Scientist: The target is a Lon proteolytic domain-containing protein from Oscillibacter sp. KLE 1728: MSLDEPAADLAAVIALASSYLDRPVPADLVAIGEVGLTGELRSVSQLGQRVSEVRRLGFTQCLIPSRRTGELAAPAGLRLIPVRNIGEAIRAALRPSE

The starting binder is a nanobody: QVQLVESGGGLVQAGGSLRLSCTASGRTFGIAAMAWFRQAPGKEREFLATVIWSSGGTYYMDSVKGRFTISRDKGKNTVYLQMDSLKPEDTAVYYCTAAVRGIRYIVYWGQGTQVTVSS

Predicted structure:
């Protein structure tokens, strides 16, 4: 994947929010999603391939845009977390862990 | 490796407008997103708005939606915050931030610029 790929938009926004909330992003979590011009989350091309690669790399949680969850089977050992918008994504990624 | 310098703060009357600028320098090729935060005395830092560097896509928190506009000029490595209909409760230090790609995203902060809105 290139560094400029739109699929990384959500991860960049979560990084900014992490510095605001002073909470680390969980080490086992990856976020995949494009942010549209009005702030909406959009599905990305080849989501199935991206999700399989996430599991292969050893992550156990993956945030995905909710519009595609019904079409994708989660690999064993990977929890897909559908999110509808940036606010949901931030809350899911930066949830306090106790 | 990335320095952020804010400008444009100052004293303004309630109902007025102000435009903040933040210019990035250094190793800026990896900037993925920039954002504005603010912090009023005795309060937690507040996220206001962000812009995706490549596409120009924006996201605003409800507290400023409709009054503040974030924008960017990639050629100048500059992000702006146009603040309209200012209220005394907008008084704060405003900070520019940038998320820069690397092995992990690294977030840089500017030193901040004071905005004071008098009634």
């Amino acid at each position: 994947m290139s560094l400029d790929e739109p699929a990384a938009d959500l991860a960049a926004v979560i990084a900014l929010a992490s510095s605001y909330l002073d909470r680390p992003v969980p080490a086992d979590l990856v976020a995949i999603g494009e942010v549209g011009l009005t702030g909406e989350l959009r599905s990305v091309s080849q989501l199935g391939q991206r999700v399989s690669e996430v599991r292969r790399l050893g992550f156990t949680q993956c945030l995905i845009p909710s519009r595609r969850t019904g079409e994708l089977a989660a690999p064993a050992g990977l929890r897909l977390i559908p999110v509808r918008n940036i606010g949901e994504a931030i809350r899911a990624a930066l949830r306090p862990s106790e | 490796q990335v320095q952020l310098v804010e400008s444009g703060g100052g004293l303004v009357q309630a109902g007025g407008s102000l435009r903040l600028s933040c210019t990035a320098s250094g190793r800026t090729f990896g900037i993925a997103a920039m954002a504005w935060f603010r912090q009023a005395p005795g309060k937690e830092r507040e996220f206001l708005a962000t812009v995706i560097w490549s596409s120009g896509g924006t996201y605003y928190m409800d507290s400023v939606k409709g009054r503040f506009t974030i924008s960017r000029d990639k050629g100048k490595n500059t992000v702006y915050l146009q603040m309209d209909s200012l209220k005394p409760e907008d008084t704060a230090v405003y900070y520019c931030t940038a998320a820069v790609r690397g092995i992990r995203y690294i977030v840089y902060w500017g030193q901040g610029t004071q905005v004071t809105v008098s009634s």

Where does it sit?

Colleague: On a mostly nonpolar target helix bearing Ala12, Val13, Ala15, Leu16, Ser19 and Tyr20, with acidic Asp9 near one end. The binder's CDR2 also lies along target Val35 to Gly39. These structures and binding effects, however believable, are computed rather than measured.

Scientist: Binder Ala99, in CDR3, rests against target Leu16. What does A99V do?

Colleague: Predicted binding is weaker, so the starting design remains the baseline. No reliable pose emerges; perhaps valine's branch fits poorly in these particular surroundings.

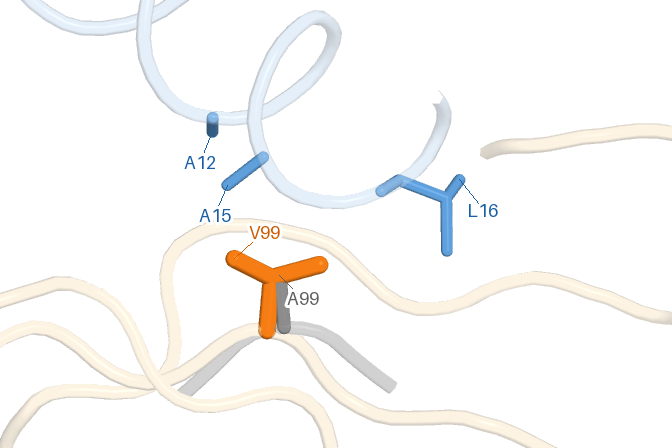
A99V beside target Ala12, Ala15 and Leu16, with the old side chain gray, the new one orange and target residues blue. The close-ups each come from a single predicted structure, whose polar contacts are dashed; a bond that most other predictions lack is treated as absent in the text.

Scientist: And S55R+Y59L+I106V? In CDR2, Ser55 grazes target Val35 and Leu37, and Tyr59 meets target Ile86. In CDR3, Ile106 has no lasting contact.

Colleague: This mutant is superior by the score and becomes the baseline. Arg55 forms a salt bridge with target Asp9 and touches Pro6, while Leu59 contacts target Val13, Gly39 and Ile86. Binder Trp109 trades packing for a hydrogen bond with target Ser19. Charge pairing and nonpolar contact may both help, but no mutation can be credited alone.

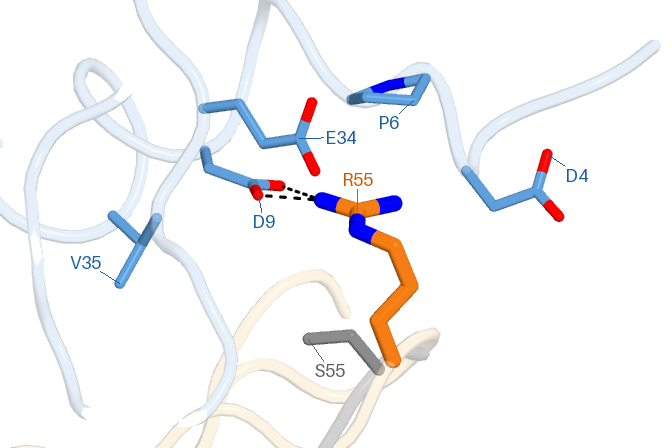
S55R with target Pro6, Asp9 and Val35.

Scientist: What about A99F, at the alanine against target Leu16?

Colleague: Predicted binding is far weaker, and the binder cannot be placed with confidence. An aromatic ring is probably too bulky this close to the helix.

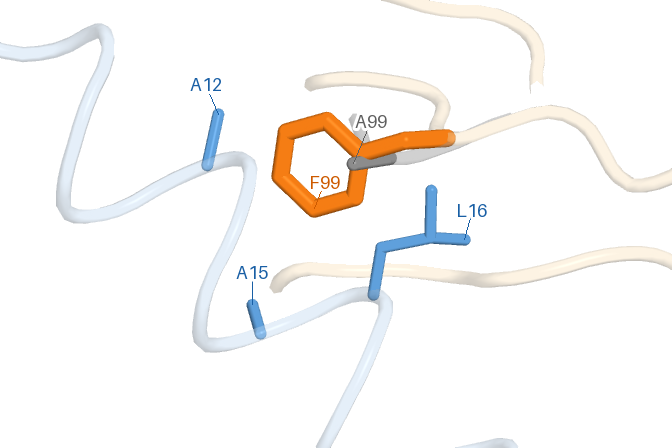
A99F with target Ala12, Ala15 and Leu16.

Scientist: How does T50D+G56S+A98I fare? Thr50 and Ala98 brush target Leu16, and Gly56 brushes target Leu37.

Colleague: It is far inferior by the score, with no dependable pose. Burying aspartate's charge beside a leucine could be costly, though either other mutation may contribute.

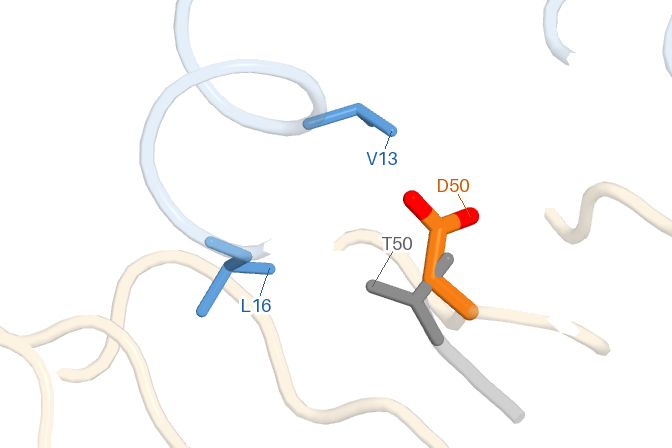
T50D with target Val13 and Leu16.

Scientist: Thr58 makes backbone-to-backbone hydrogen bonds with target Leu37 and Gly39. What happens with T58P?

Colleague: Predicted binding is much weaker, and the pose is unresolved. Proline lacks the amide hydrogen and restricts the backbone, so it likely disrupts that pairing.

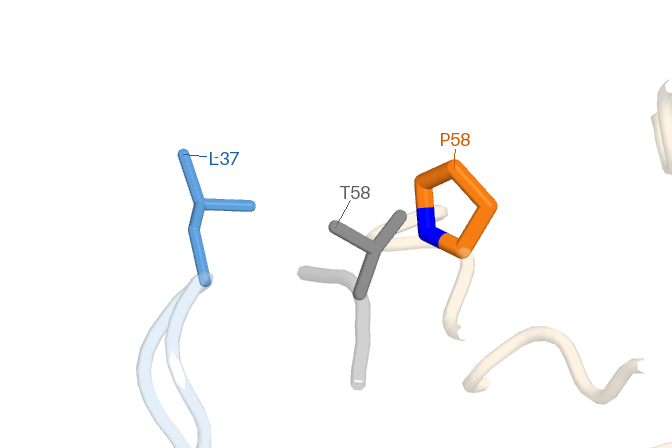
T58P with target Leu37.

Scientist: And A35G+G57L? Ala35, in CDR1, contacts target Leu16, while Gly57 skims target Gly36 and Leu37.

Colleague: That is inferior by the score and yields no trustworthy pose. Losing alanine's methyl may cost packing, or leucine may crowd CDR2 against the target.

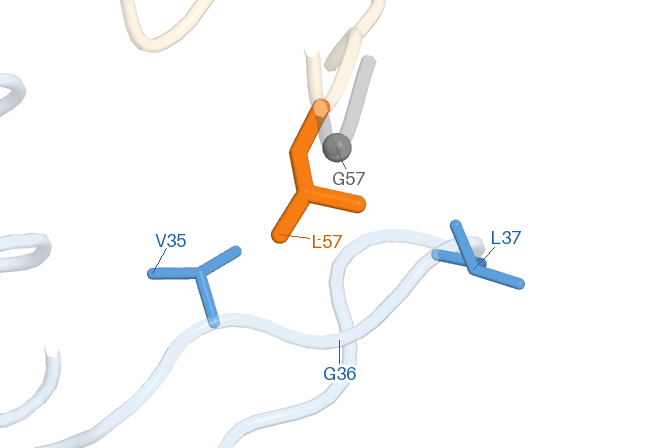
G57L with target Val35, Gly36 and Leu37.

Scientist: Take A33L+R55K+T58V. Ala33 lightly touches target Ala12 and Leu16, Arg55 meets target Pro6 and Asp9, and Thr58 supplies the backbone pairing.

Colleague: Predicted binding is about the same, so the baseline stays. Leu33 reaches target Ala12, Val13 and Leu16, and Val58 keeps both backbone bonds. Lys55 retains target Pro6 but loses the salt bridge, and binder Arg45 and Ala99 lose target Tyr20 and Leu16, respectively. Gains and losses may cancel.

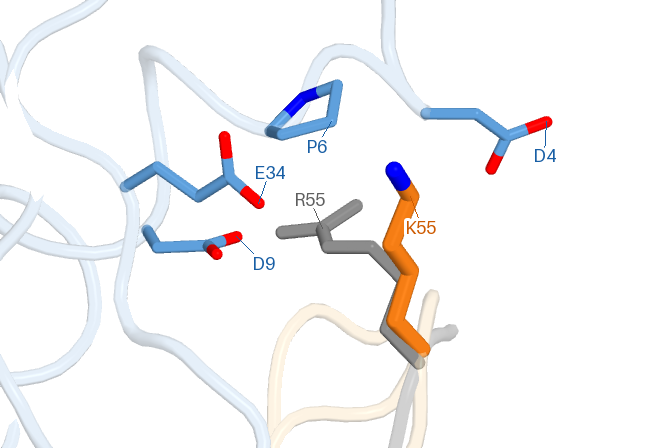
R55K with target Pro6 and Asp9.

Scientist: What of F29L+G30A in CDR1? Phe29 leans on target Leu3, which Gly30 only grazes.

Colleague: It is level by the score and is not kept. Both new residues make only faint contact with target Leu3, suggesting that packing there matters little.

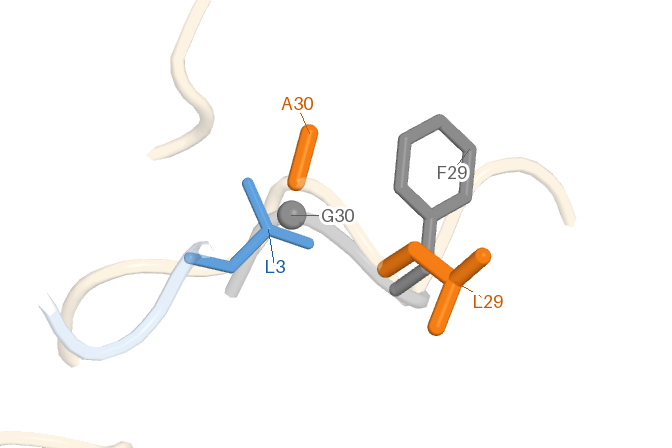
F29L+G30A with target Leu3.

Scientist: And G30R+G57N? Gly30 skims target Leu3, and Gly57 skims target Gly36 and Leu37.

Colleague: Predicted binding hardly changes, and the baseline stands. Arg30 finds no steady partner. Asn57 hydrogen-bonds to the target's Val35 backbone and lies against its Gly36 and Leu37. The contacts don't explain why this brings no gain.

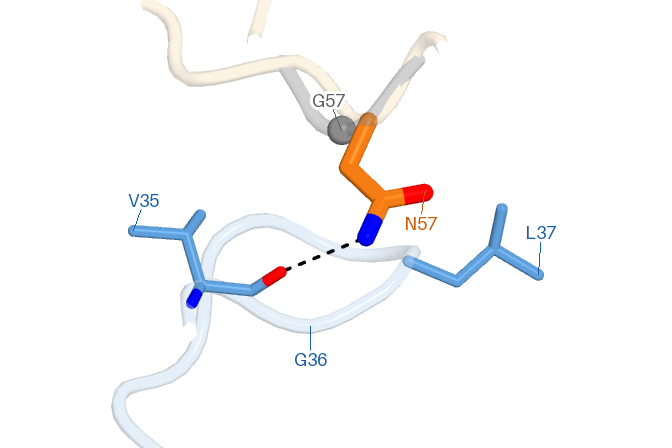
G57N with target Val35, Gly36 and Leu37.

Scientist: Ile52, in CDR2, sits against target Asp9 and Val35. What does I52F do?

Colleague: Predicted binding is stronger, making this the baseline. Phe52 keeps both contacts and adds target Val13, so the ring probably fills nonpolar space between helix and strand. Binder Arg55 now touches target Glu34 and hydrogen-bonds to the Val35 backbone, though it nears the target's like-charged Arg42. Binder Thr58 loses its bond to target Gly39, and binder Leu59 its packing with target Ile86.

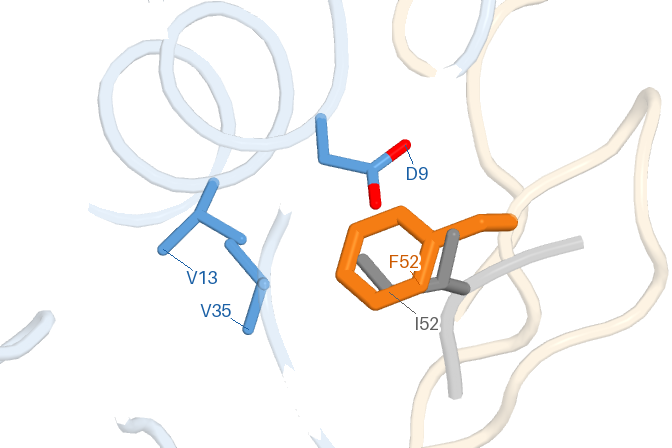
I52F with target Asp9, Val13 and Val35.

Scientist: How about S54N+L59R? Ser54 contacts target Glu5, while Leu59 now just brushes target Val35 to Gly39 and Ile86.

Colleague: By the score, it is far inferior. Asn54 scarcely reaches target Glu5, yet Arg59 hydrogen-bonds to the target's Leu37 backbone and meets its Ile86, and binder Arg55 gains a salt bridge with target Glu34. Those gains don't explain the drop; partly burying Arg59's charge might cost more than they return.

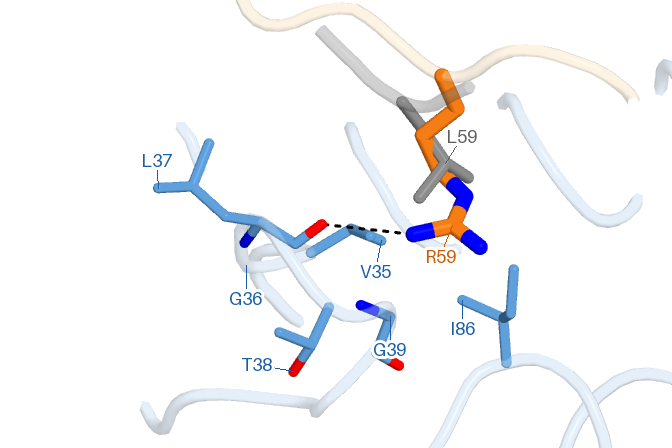
L59R with target Leu37, Thr38, Gly39 and Ile86.

Scientist: Arg104, in CDR3, touches target Ala27. And R104K?

Colleague: Predicted binding is essentially unchanged, so arginine stays. Lysine keeps the contact, and either long, positive side chain seems to serve.

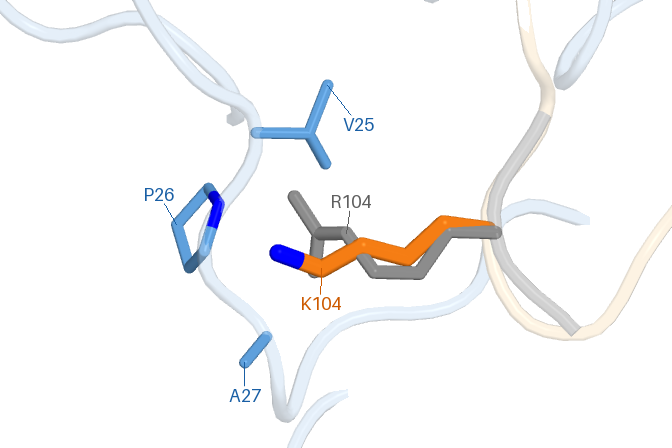
R104K with target Val25, Pro26 and Ala27.

Scientist: Consider F52N+S54F+V107I. Phe52 meets target Asp9, Val13 and Val35; Ser54 meets target Glu5; and Val107, in CDR3, meets target Ala15, Leu16 and Ser19.

Colleague: The mutant is far inferior by the score, without a credible pose. Replacing the ring at 52 with a small polar group plausibly hurts, but the three effects are entangled.

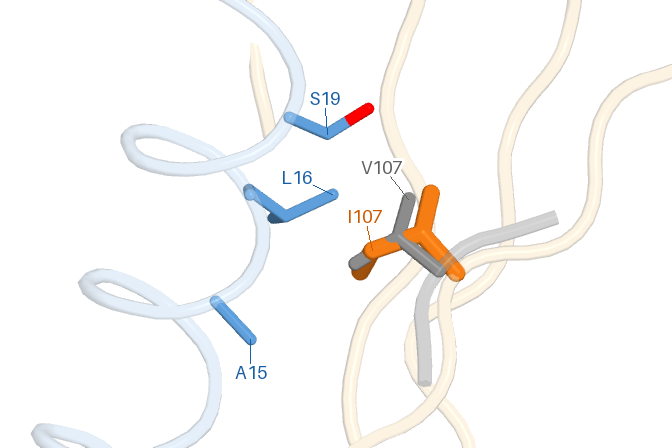
V107I, from the triple mutant, with target Ala15, Leu16 and Ser19.

Scientist: What about V107I alone, at the valine touching those same three helix residues?

Colleague: Predicted binding is far weaker. Ile107 keeps all three contacts, but binder Arg55 loses its links to target Asp9, Glu34 and Val35, while binder Phe29, Ser54 and Leu59 gain some packing. The extra carbon may shift the whole binder. This mutation could therefore account for the triple mutant's result, without clearing the other two.

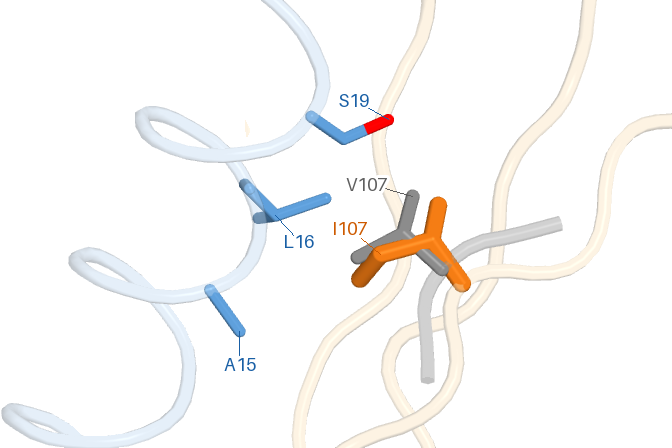
V107I with target Ala15, Leu16 and Ser19.

Scientist: Thr97, in CDR3, grazes target Leu16. How does T97V compare?

Colleague: It roughly ties by the score and is not carried forward. Val97 settles against target Leu16, and binder Arg55 gains a salt bridge with target Glu34, but apparently neither adds much.

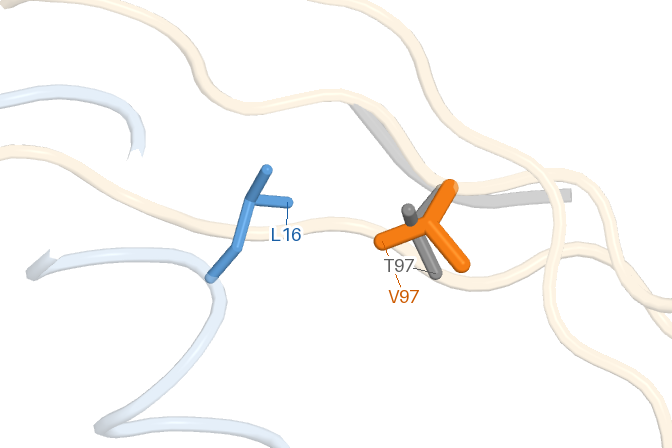
T97V with target Leu16.

Scientist: And F52W, at the ring against target Asp9, Val13 and Val35?

Colleague: Predicted binding is much weaker. Trp52 keeps those contacts and adds a hydrogen bond to the target's Asp9 backbone. However, binder Arg55 loses its bond to target Val35 while leaving target Arg42, and binder Ala99 loses target Ala12. The larger ring probably pushes other residues out of place.

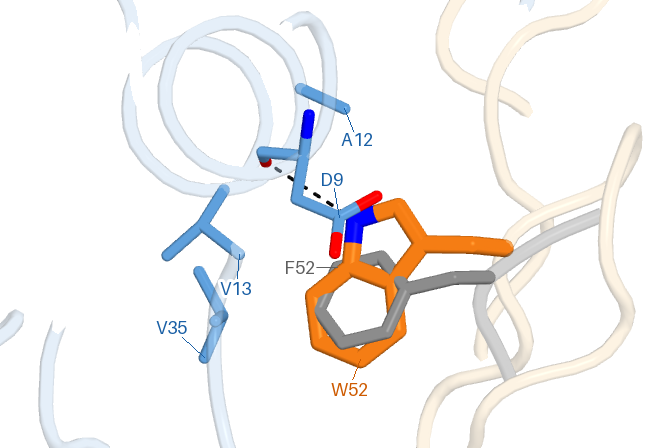
F52W with target Asp9, Ala12, Val13 and Val35.

Scientist: What does A33L+A99V give? Ala33 brushes target Ala12 and Leu16, and Ala99 rests against both.

Colleague: It is superior by the score and becomes the baseline. Leu33 covers target Ala12 and Val13, while Val99 keeps alanine's contacts. Target Leu16 gains binder Phe37 and Thr97 but loses binder Ala35, and binder Leu59 meets target Thr38. A99V alone was inferior in the starting design, and A33L appeared in a neutral mutant. The two may fit the helix jointly, though the mutations kept in between could also matter.

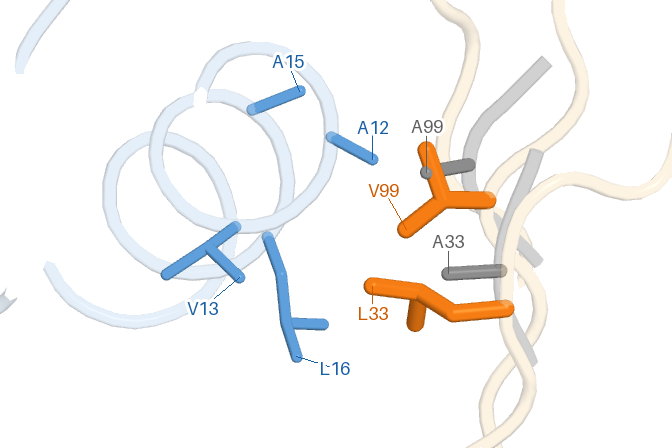
A33L+A99V with target Ala12, Val13, Ala15 and Leu16.

Scientist: Which design is best overall?

Colleague: That one, carrying A33L+I52F+S55R+Y59L+A99V+I106V. Its predicted binding is far stronger than the starting design's, with moderate confidence in the modelled interface.

Its sequence is: QVQLVESGGGLVQAGGSLRLSCTASGRTFGIALMAWFRQAPGKEREFLATVFWSRGGTLYMDSVKGRFTISRDKGKNTVYLQMDSLKPEDTAVYYCTAVVRGIRYVVYWGQGTQVTVSS

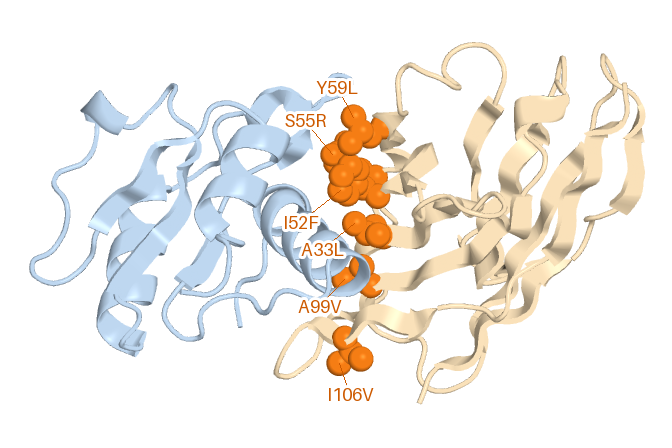
The final complex, with the target pale blue, the binder pale orange and side chains that differ from the start as orange spheres.

Scientist: So what does this target want from a binder?

Colleague: The predictions favor closely fitted nonpolar side chains along the helix. Binder Leu33, Val99, Tyr105 and Val107 cover target Ala12, Val13, Ala15 and Leu16, while framework Phe37 and Trp109 extend the interface to target Ser19 and Tyr20. Size matters: phenylalanine is preferred over isoleucine and tryptophan at binder position 52, and valine over isoleucine at 107. Valine at 99 is favored only in the design that also has Leu33.

In CDR2, the favored arrangement has Arg55 paired with target Asp9, a small polar Ser54 beside target Glu5, and an uncharged Leu59, although none is tested alone. The predictions argue against proline at binder position 58 and phenylalanine at 99, and less certainly against aspartate at 50 or arginine at 59. They give little reward for extra contacts as such, and favor mutations that fill space while leaving the binder seated on both helix and strand.